# Nanobody design against a Vibrio DUF952 protein

The target is a DUF952 domain-containing protein from Vibrio.

Target sequence: MLYHLLTKDDYRKYESTEYYKPASFKNDGFIHLAYKEQVQKILDCFFVGVNEVYLLEIDINAVAQSLKDEPPAGIVDNGVLYPHLYSPLWKQAVVKTIRLVTDSAGALKANL

Starting nanobody, numbered sequentially along the chain: EVQLVESGGGLVQAGGSLRLSCVASGITLSNNTLAWYRQPPGNERDWVATIKNEETMYADSVKGRFTVSRDNAKNTLYLQMNSLEPEDTATYYCWDITNDIWGQGTLVTVSS

In silico complex, binder last:
């Protein structure tokens, strides 16, 4: 399974389309995804101060033809590759949505 | 006024080669993120290749057989397709991802 992390505002844009493109797509040409074990790192690095995040759980088989593991952007490259999706995200490729909210300490924890 | 026009499609035997062109008018392609996509008969559009600055990225199904390139002086995006297989039969589209502009497509048919 693959994951894509959205703020509440971006999740509302996702809900309104059959094919979702984040704002970064126009310059990147791909969508940033994560494997299960990478989700917490992304929360910790890019979602600081955010109280609510939506995780899209994506069927890897539905996107495999446009998927490529590449070095991360915005995180120190330590040889760990992250999945990049070279197409808009088809809504039907999403099998589950998980809403995360901060705990009493203000932390977002992925329980995957 | 702003257009991307693909050409170079046609009927070719398996193992053959074709070169597709995508000529832009009304916009400049230099510095844009550009891509080729293809739509096999009765299927969704699939990613083929992306060019961003000097970097090229390819779908696994075409890597080693297809080459994307850009000629800024001619304002043209190319796709060199070698070792064509019947599974490469599709309508091929160029996409200026930066400006979100698609061409109208050129049909490639690969006979066995």
């Amino acid at each position: 399974m693959l994951y894509h992390l959205l703020t509440k505002d971006d999740y509302r844009k996702y809900e309104s389309t059959e094919y979702y493109k984040p704002a970064s797509f126009k310059n990147d040409g791909f969508i940033h995804l994560a494997y299960k074990e990478q989700v917490q790192k992304i929360l910790d690095c890019f979602f600081v101060g955010v109280n609510e995040v939506y995780l899209l759980e994506i069927d890897i088989n539905a996107v495999a033809q446009s998927l490529k593991d590449e070095p991360p952007a915005g995180i120190v490259d330590n040889g760990v590759l992250y999945p990049h999706l070279y197409s808009p995200l088809w809504k039907q490729a999403v099998v589950k949505t998980i809403r995360l909210v901060t705990d009493s300490a203000g932390a977002l924890k992925a329980n995957l | 006024e702003v257009q991307l026009v693909e050409s170079g499609g046609g009927l070719v035997q398996a193992g053959g080669s074709l070169r597709l062109s995508c000529v832009a008018s009304g916009i400049t392609l230099s510095n844009n993120t550009l891509a080729w996509y293809r739509q096999p008969p009765g299927n969704e559009r699939d990613w083929v290749a992306t060019i961003k600055n000097e970097e090229t990225m390819y779908a696994d199904s075409v890597k080693g057989r297809f080459t994307v390139s850009r000629d800024n002086a001619k304002n043209t995006l190319y796709l060199q397709m070698n070792s064509l297989e019947p599974e490469d039969t599709a309508t091929y589209y160029c996409w200026d991802i930066t400006n979100d502009i698609w061409g109208q497509g050129t049909l490639v048919t690969v006979s066995s």

All structures and binding changes here are computed predictions, not experimental observations.

## CDR3 and the target's Phe25 helix

Problem: Binder Thr98 hydrogen-bonds to the backbone of target Lys26, and binder Asp100 forms a salt bridge with target Lys21. What follows from Thr98 to Pro together with Asp100 to Met?

Solution: Predicted affinity falls sharply, so the starting design remains the parent, the best design so far and the basis for each new mutant. No reliable binding pose emerges. Both polar contacts are probably lost, though the two edits cannot be judged separately.

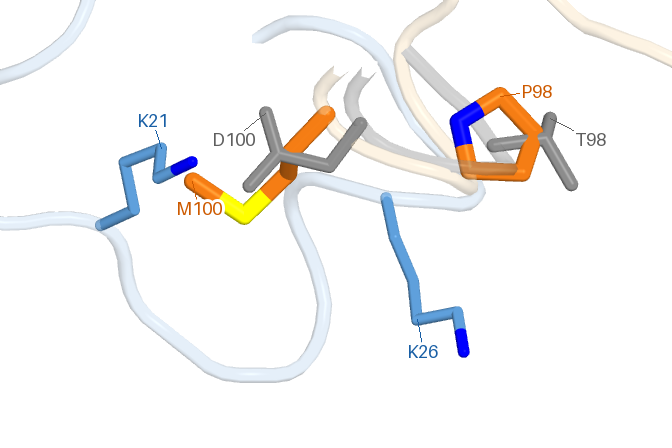
Thr98 to Pro and Asp100 to Met on the parent's pose, with old side chains gray, new ones orange, and target Lys21 and Lys26 blue. In every panel, a dashed line is a polar contact in that particular model; the text counts only contacts that most of the models share.

Problem: Binder Ile97 rests against target Phe25, Lys26 and Gly29, beside Thr98 and its hydrogen bond. How does a mutant with Ile97 to Gly and Thr98 to Trp fare?

Solution: It comes out far behind in the prediction and cannot be placed with confidence. Glycine removes a packing side chain, while tryptophan puts bulk where a small hydroxyl sat, and either could be responsible.

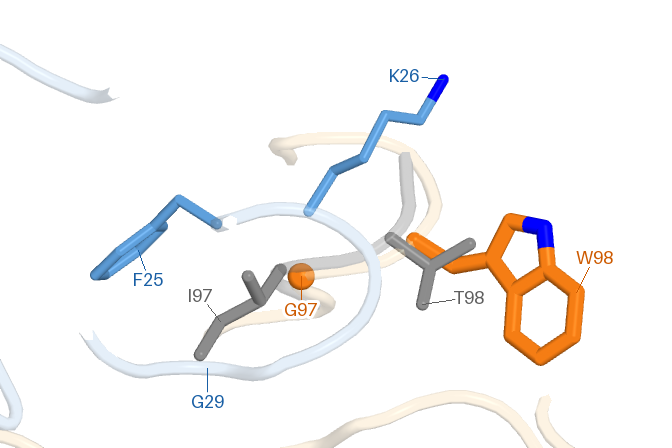
Ile97 to Gly and Thr98 to Trp, overlaid on the parent's pose beside target Phe25, Lys26 and Gly29.

Problem: What about Ile97 to Val alone, at that same contact with target Phe25, Lys26 and Gly29?

Solution: This mutant is predicted to bind more weakly. Valine still meets Phe25 and Lys26 but no longer reaches Gly29, suggesting that isoleucine's extra carbon fills useful space.

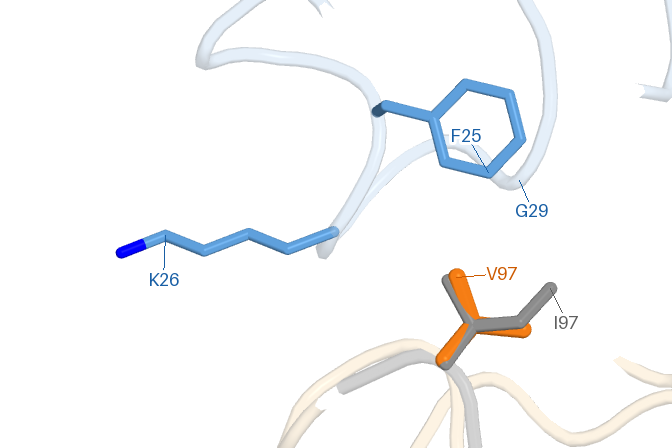
Ile97 to Val, with target Phe25, Lys26 and Gly29.

Problem: Binder Trp95 lies against target Lys21, Phe25 and Pro88. What does Trp95 to Ile do?

Solution: Computed binding goes down, and the pose becomes uncertain. Isoleucine is also hydrophobic, but its branched shape may be a poor substitute for a flat ring beside Phe25.

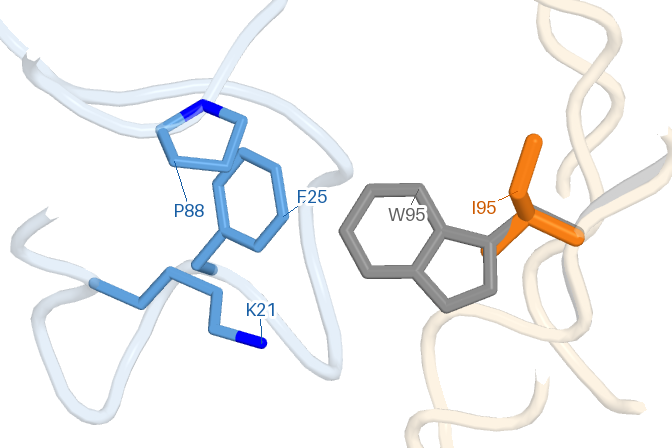
Trp95 to Ile, with target Lys21, Phe25 and Pro88.

## CDR1 and CDR2

Problem: Binder Lys52 hydrogen-bonds to the backbone of target Asn27 and forms a salt bridge with target Asp28. What is the effect of Lys52 to Arg?

Solution: The edit is expected to reduce affinity greatly, and no dependable pose is found. Arginine keeps the positive charge, so shape is the likelier cause: its broad, flat tip may not fit where lysine's compact amino group serves both partners.

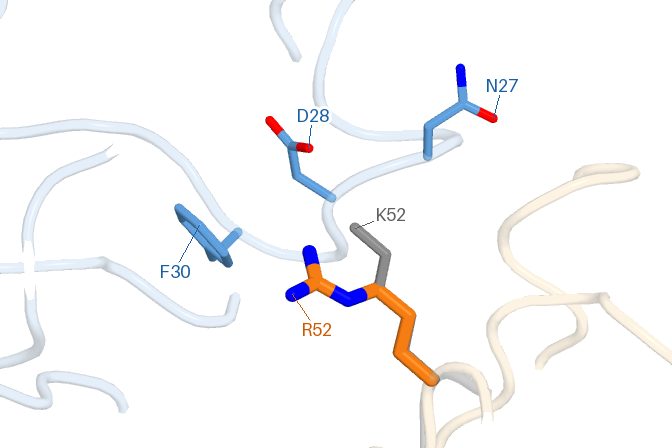
Lys52 to Arg, placed on the parent's pose near target Asn27, Asp28 and Phe30.

Problem: Binder Thr33 also hydrogen-bonds to the backbone of target Asn27. How does Thr33 to Gln compare?

Solution: Predicted affinity falls a long way, with no trustworthy placement on the target. Glutamine can form hydrogen bonds too, but it may be too long for a position so close to the target's main chain.

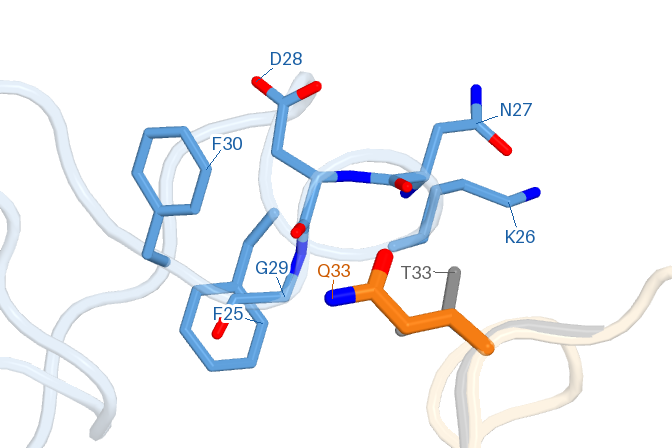
Thr33 to Gln on the parent's pose, beside the target stretch from Phe25 to Phe30.

Problem: Binder Ser30, in CDR1, has no consistent contact with the target. What happens with Ser30 to Lys?

Solution: Computed binding is about the same, and the parent is retained. Lysine finds no lasting partner either, which probably explains the indifference.

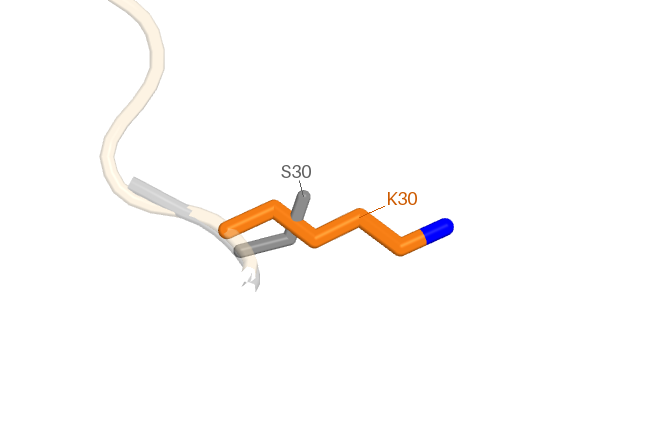
Ser30 to Lys, with no target residue near enough to draw.

## Around the target's Lys21 and Phe25

Problem: Binder Asp100 pairs its negative charge with target Lys21. What does Asp100 to Asn do on its own?

Solution: The mutant is predicted to bind far more weakly and has no well-defined pose. Asparagine is nearly the same size as aspartate but neutral, which points to the charge as the important feature.

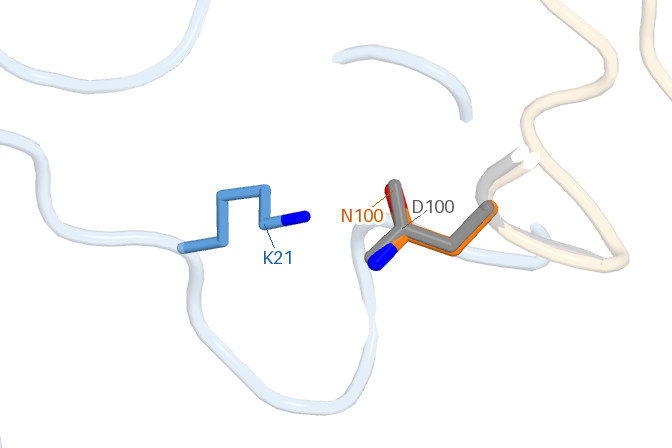
Asp100 to Asn, overlaid on the parent's pose with target Lys21.

Problem: Still opposite target Lys21, how does Asp100 to Phe fare?

Solution: Computed binding goes down steeply, and the pose is again unresolved. A ring can lie along the carbon chain of a lysine, but that apparently cannot replace the salt bridge here.

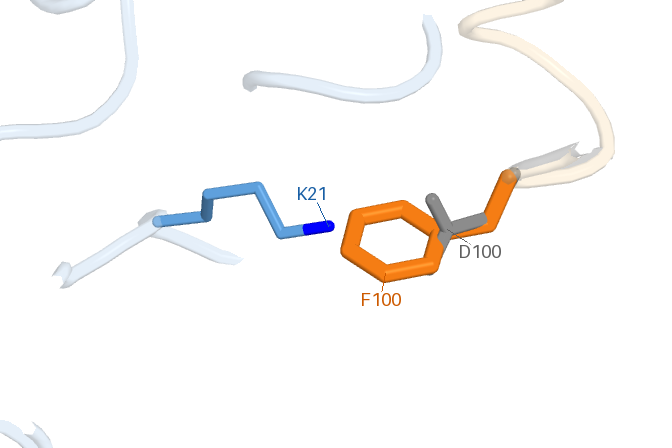
Asp100 to Phe, set on the parent's pose next to target Lys21.

Problem: Binder Tyr58, in CDR2, only grazes target Lys68. What if Tyr58 to Pro is combined with Asp100 to Pro at the salt bridge?

Solution: The pair comes out far behind in the prediction, without a credible pose. Losing Asp100 may be enough to explain this, although either proline could also distort the backbone.

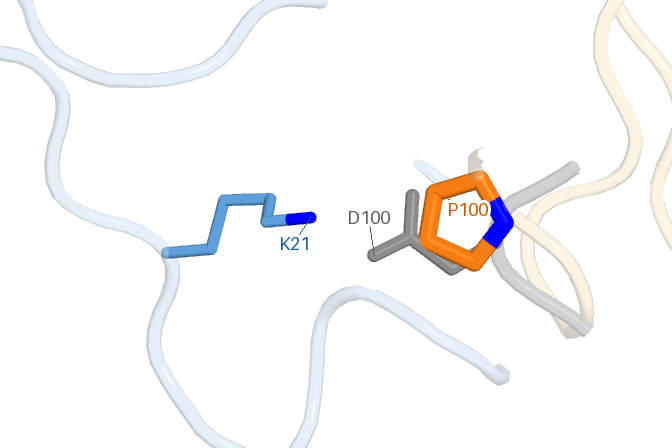
Asp100 to Pro, shown on the parent's pose with target Lys21.

Problem: Binder Ile97 covers target Phe25, Lys26 and Gly29. What does Ile97 to Met bring?

Solution: A large fall in predicted affinity follows, and the new contacts cannot be read reliably. Methionine is longer, unbranched and more flexible. Taken with the valine mutant, this suggests that the site selects for isoleucine's shape as well as its hydrophobicity.

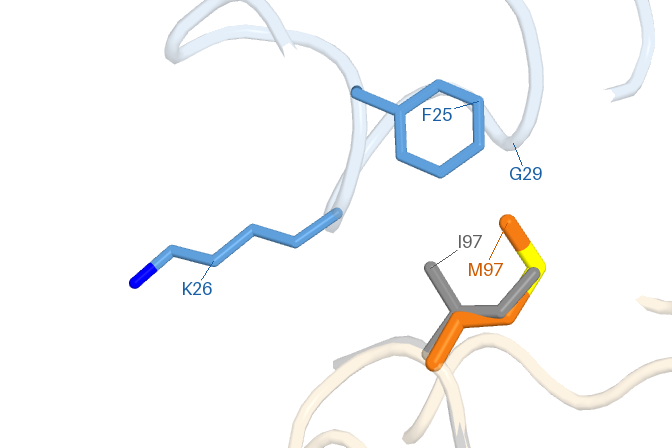
Ile97 to Met, with target Phe25, Lys26 and Gly29.

## CDR2 and the target's Asn27 and Asp28

Problem: Binder Glu55, in CDR2, makes no persistent contact with the target. What is the effect of Glu55 to Lys?

Solution: Predicted affinity rises, and this mutant becomes the parent. Lys55 has no persistent partner either, so direct contacts do not explain the gain. One possibility is that the reversed charge suits nearby target Glu70 at longer range.

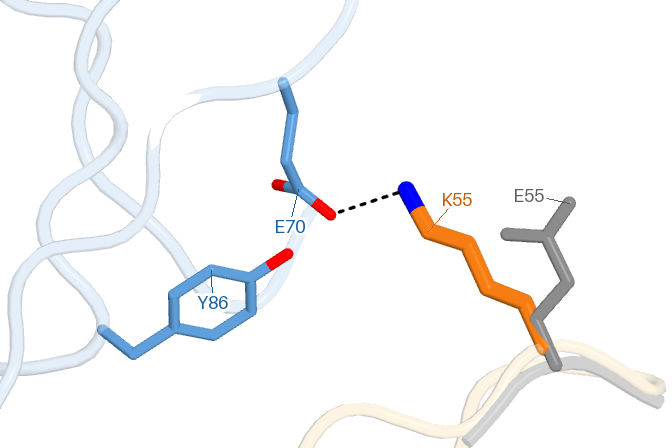
Glu55 to Lys, with target Glu70 and Tyr86.

Problem: In the new parent, binder Lys52 leans on target Asn27, bonds to its backbone and pairs with target Asp28. How does Lys52 to His compare?

Solution: It is expected to reduce affinity severely, and no convincing pose emerges. Histidine is shorter and mostly neutral, so it probably cannot keep the salt bridge. With arginine also disfavored, the position seems to need both lysine's charge and its shape.

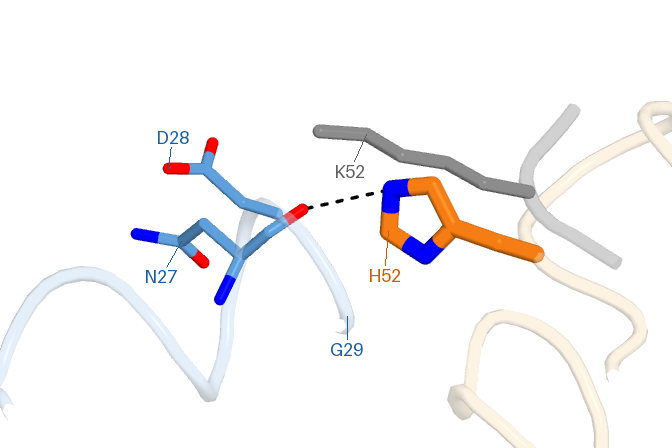
Lys52 to His, with target Asn27, Asp28 and Gly29.

Problem: Binder Thr33 still bonds to the backbone of target Asn27. What follows from Thr33 to Arg?

Solution: The mutant is predicted to bind much more weakly. Arg33 keeps that hydrogen bond and adds packing against target Asp28 and Gly29. Elsewhere, binder Glu44 meets target Trp90, and the backbone of binder Trp47 bonds to target Ser66.

However, binder Lys52 loses both its hydrogen bond and its packing with Asn27, and binder Thr50 leaves target Tyr86. The long arginine probably displaces contacts worth more than those it adds.

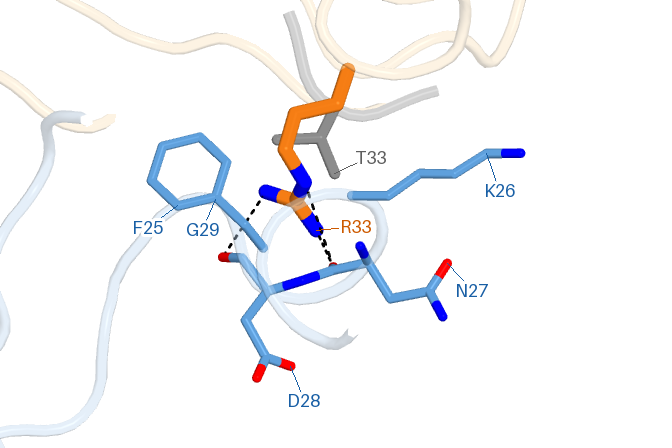
Thr33 to Arg, beside the target stretch from Phe25 to Gly29.

## The target's Phe25 to Gly29 stretch and Lys68 strand

Problem: Binder Trp95 touches target Lys21, Phe25 and Pro88, while binder Ile97 touches target Phe25, Lys26 and Gly29. What do Trp95 to Glu and Ile97 to Asp do together?

Solution: Computed binding goes down heavily, and the binder has no clear placement. Despite the nearby target lysines, these positions probably serve to cover Phe25, where burying carboxylates would be costly. The share of each edit is unknown.

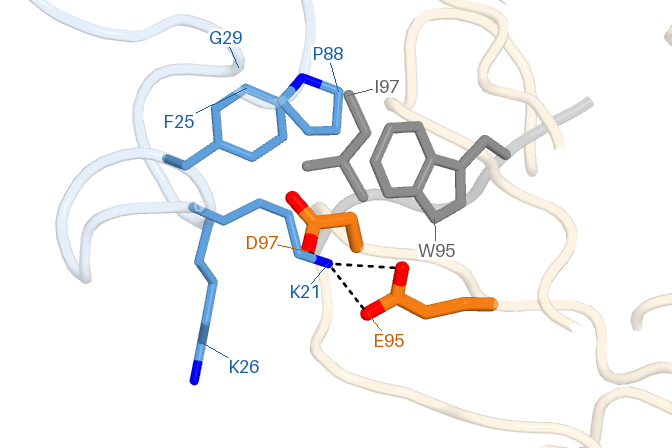
Trp95 to Glu and Ile97 to Asp, with target Lys21, Phe25, Lys26, Gly29 and Pro88.

Problem: Binder Asn53, in CDR2, has no regular target partner, whereas Trp95 spans target Lys21, Phe25 and Pro88. How does Asn53 to Asp with Trp95 to Tyr fare?

Solution: This mutant comes out ahead in the prediction, and both edits join Lys55 in the parent. Asp53 still has no regular partner, Tyr95 keeps only the Phe25 contact, and binder Thr98 loses its hydrogen bond to target Lys26.

These thinner contacts do not explain the gain, and neither edit can be credited alone. Unlike isoleucine and glutamate, though, tyrosine preserves an aromatic ring at position 95, which may be why it is accommodated.

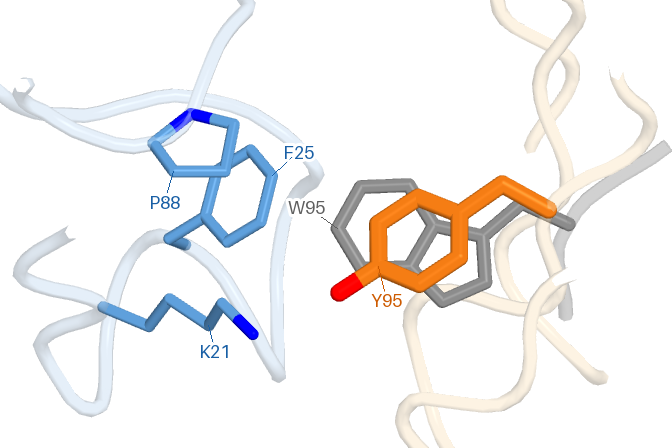
Trp95 to Tyr, with target Lys21, Phe25 and Pro88.

Problem: Binder Tyr58 now hydrogen-bonds through its backbone to target Lys68. What does Tyr58 to Phe do?

Solution: Predicted affinity is essentially unchanged, so the parent keeps tyrosine. Phenylalanine makes the same backbone bond, and the missing hydroxyl appears to matter little.

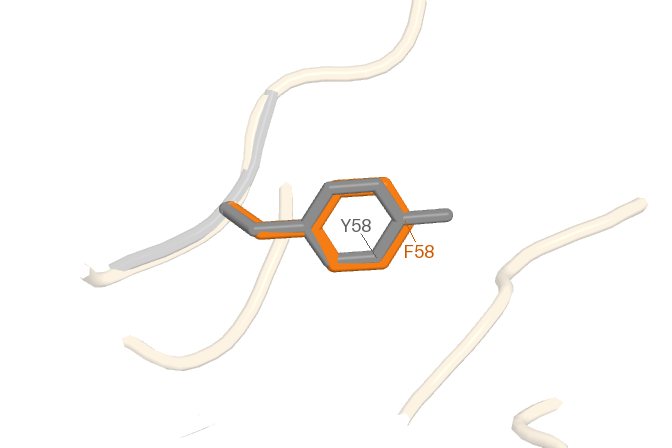
Tyr58 to Phe, with no target residue close enough to show.

Problem: At the hydrogen bond between binder Thr33 and the backbone of target Asn27, what is the effect of Thr33 to Ile?

Solution: The mutant is predicted to bind more tightly, and the edit is kept. Ile33 gives up the hydrogen bond and nestles against target Asn27, Asp28 and Gly29, while binder Glu44 gains a hydrogen bond to target Tyr19.

Like threonine, isoleucine is compact and branches close to the backbone. That shape probably adds packing without disturbing binder Lys52, in a space where the longer glutamine and arginine fit poorly.

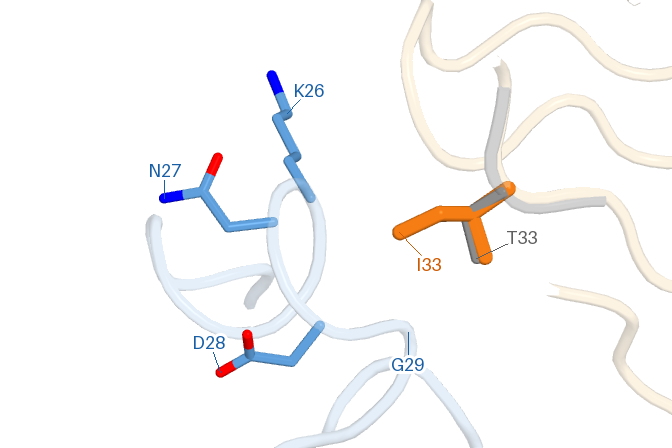
Thr33 to Ile, with target Lys26, Asn27, Asp28 and Gly29.

## The whole interface

The best design carries Thr33 to Ile, Asn53 to Asp, Glu55 to Lys and Trp95 to Tyr. It comes out far ahead of the start in the prediction, with a confidently modelled interface.

Final sequence: EVQLVESGGGLVQAGGSLRLSCVASGITLSNNILAWYRQPPGNERDWVATIKDEKTMYADSVKGRFTVSRDNAKNTLYLQMNSLEPEDTATYYCYDITNDIWGQGTLVTVSS

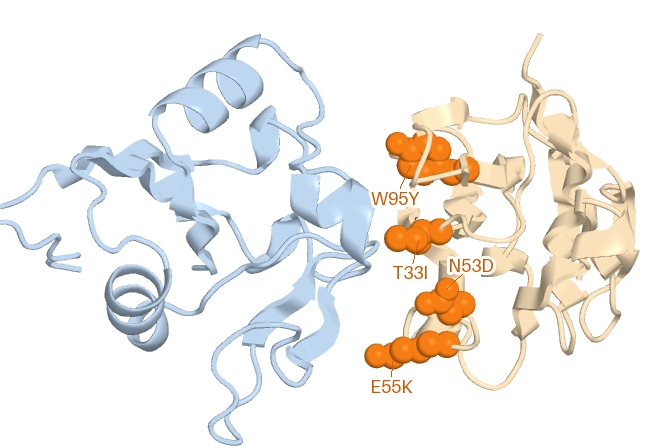
The final complex, with the target pale blue, the binder pale orange, and the side chains that differ from the start as orange spheres.

The predictions favor a binder that fits closely around the target's Phe25 to Gly29 stretch. That means compact, branched isoleucines at binder positions 33 and 97, and an aromatic ring at 95 against target Phe25. They also favor keeping the salt bridges from binder Lys52 to target Asp28 and from binder Asp100 to target Lys21. Binder Lys55 is favored without a direct contact, while Asp53 is supported only in company with Tyr95.

In the model, binder Tyr37, Trp47, Thr50 and Met57 gather around target Tyr86, binder Asp60 pairs with target Lys68, and binder Glu44 bonds to target Tyr19, though no mutant tests these positions. Lysine at binder position 30 and phenylalanine at 58 make little predicted difference.

The predictions argue against long polar side chains at binder position 33, arginine or histidine at 52, a nonaromatic residue at 95, a shorter or unbranched one at 97, and loss of the negative charge at 100.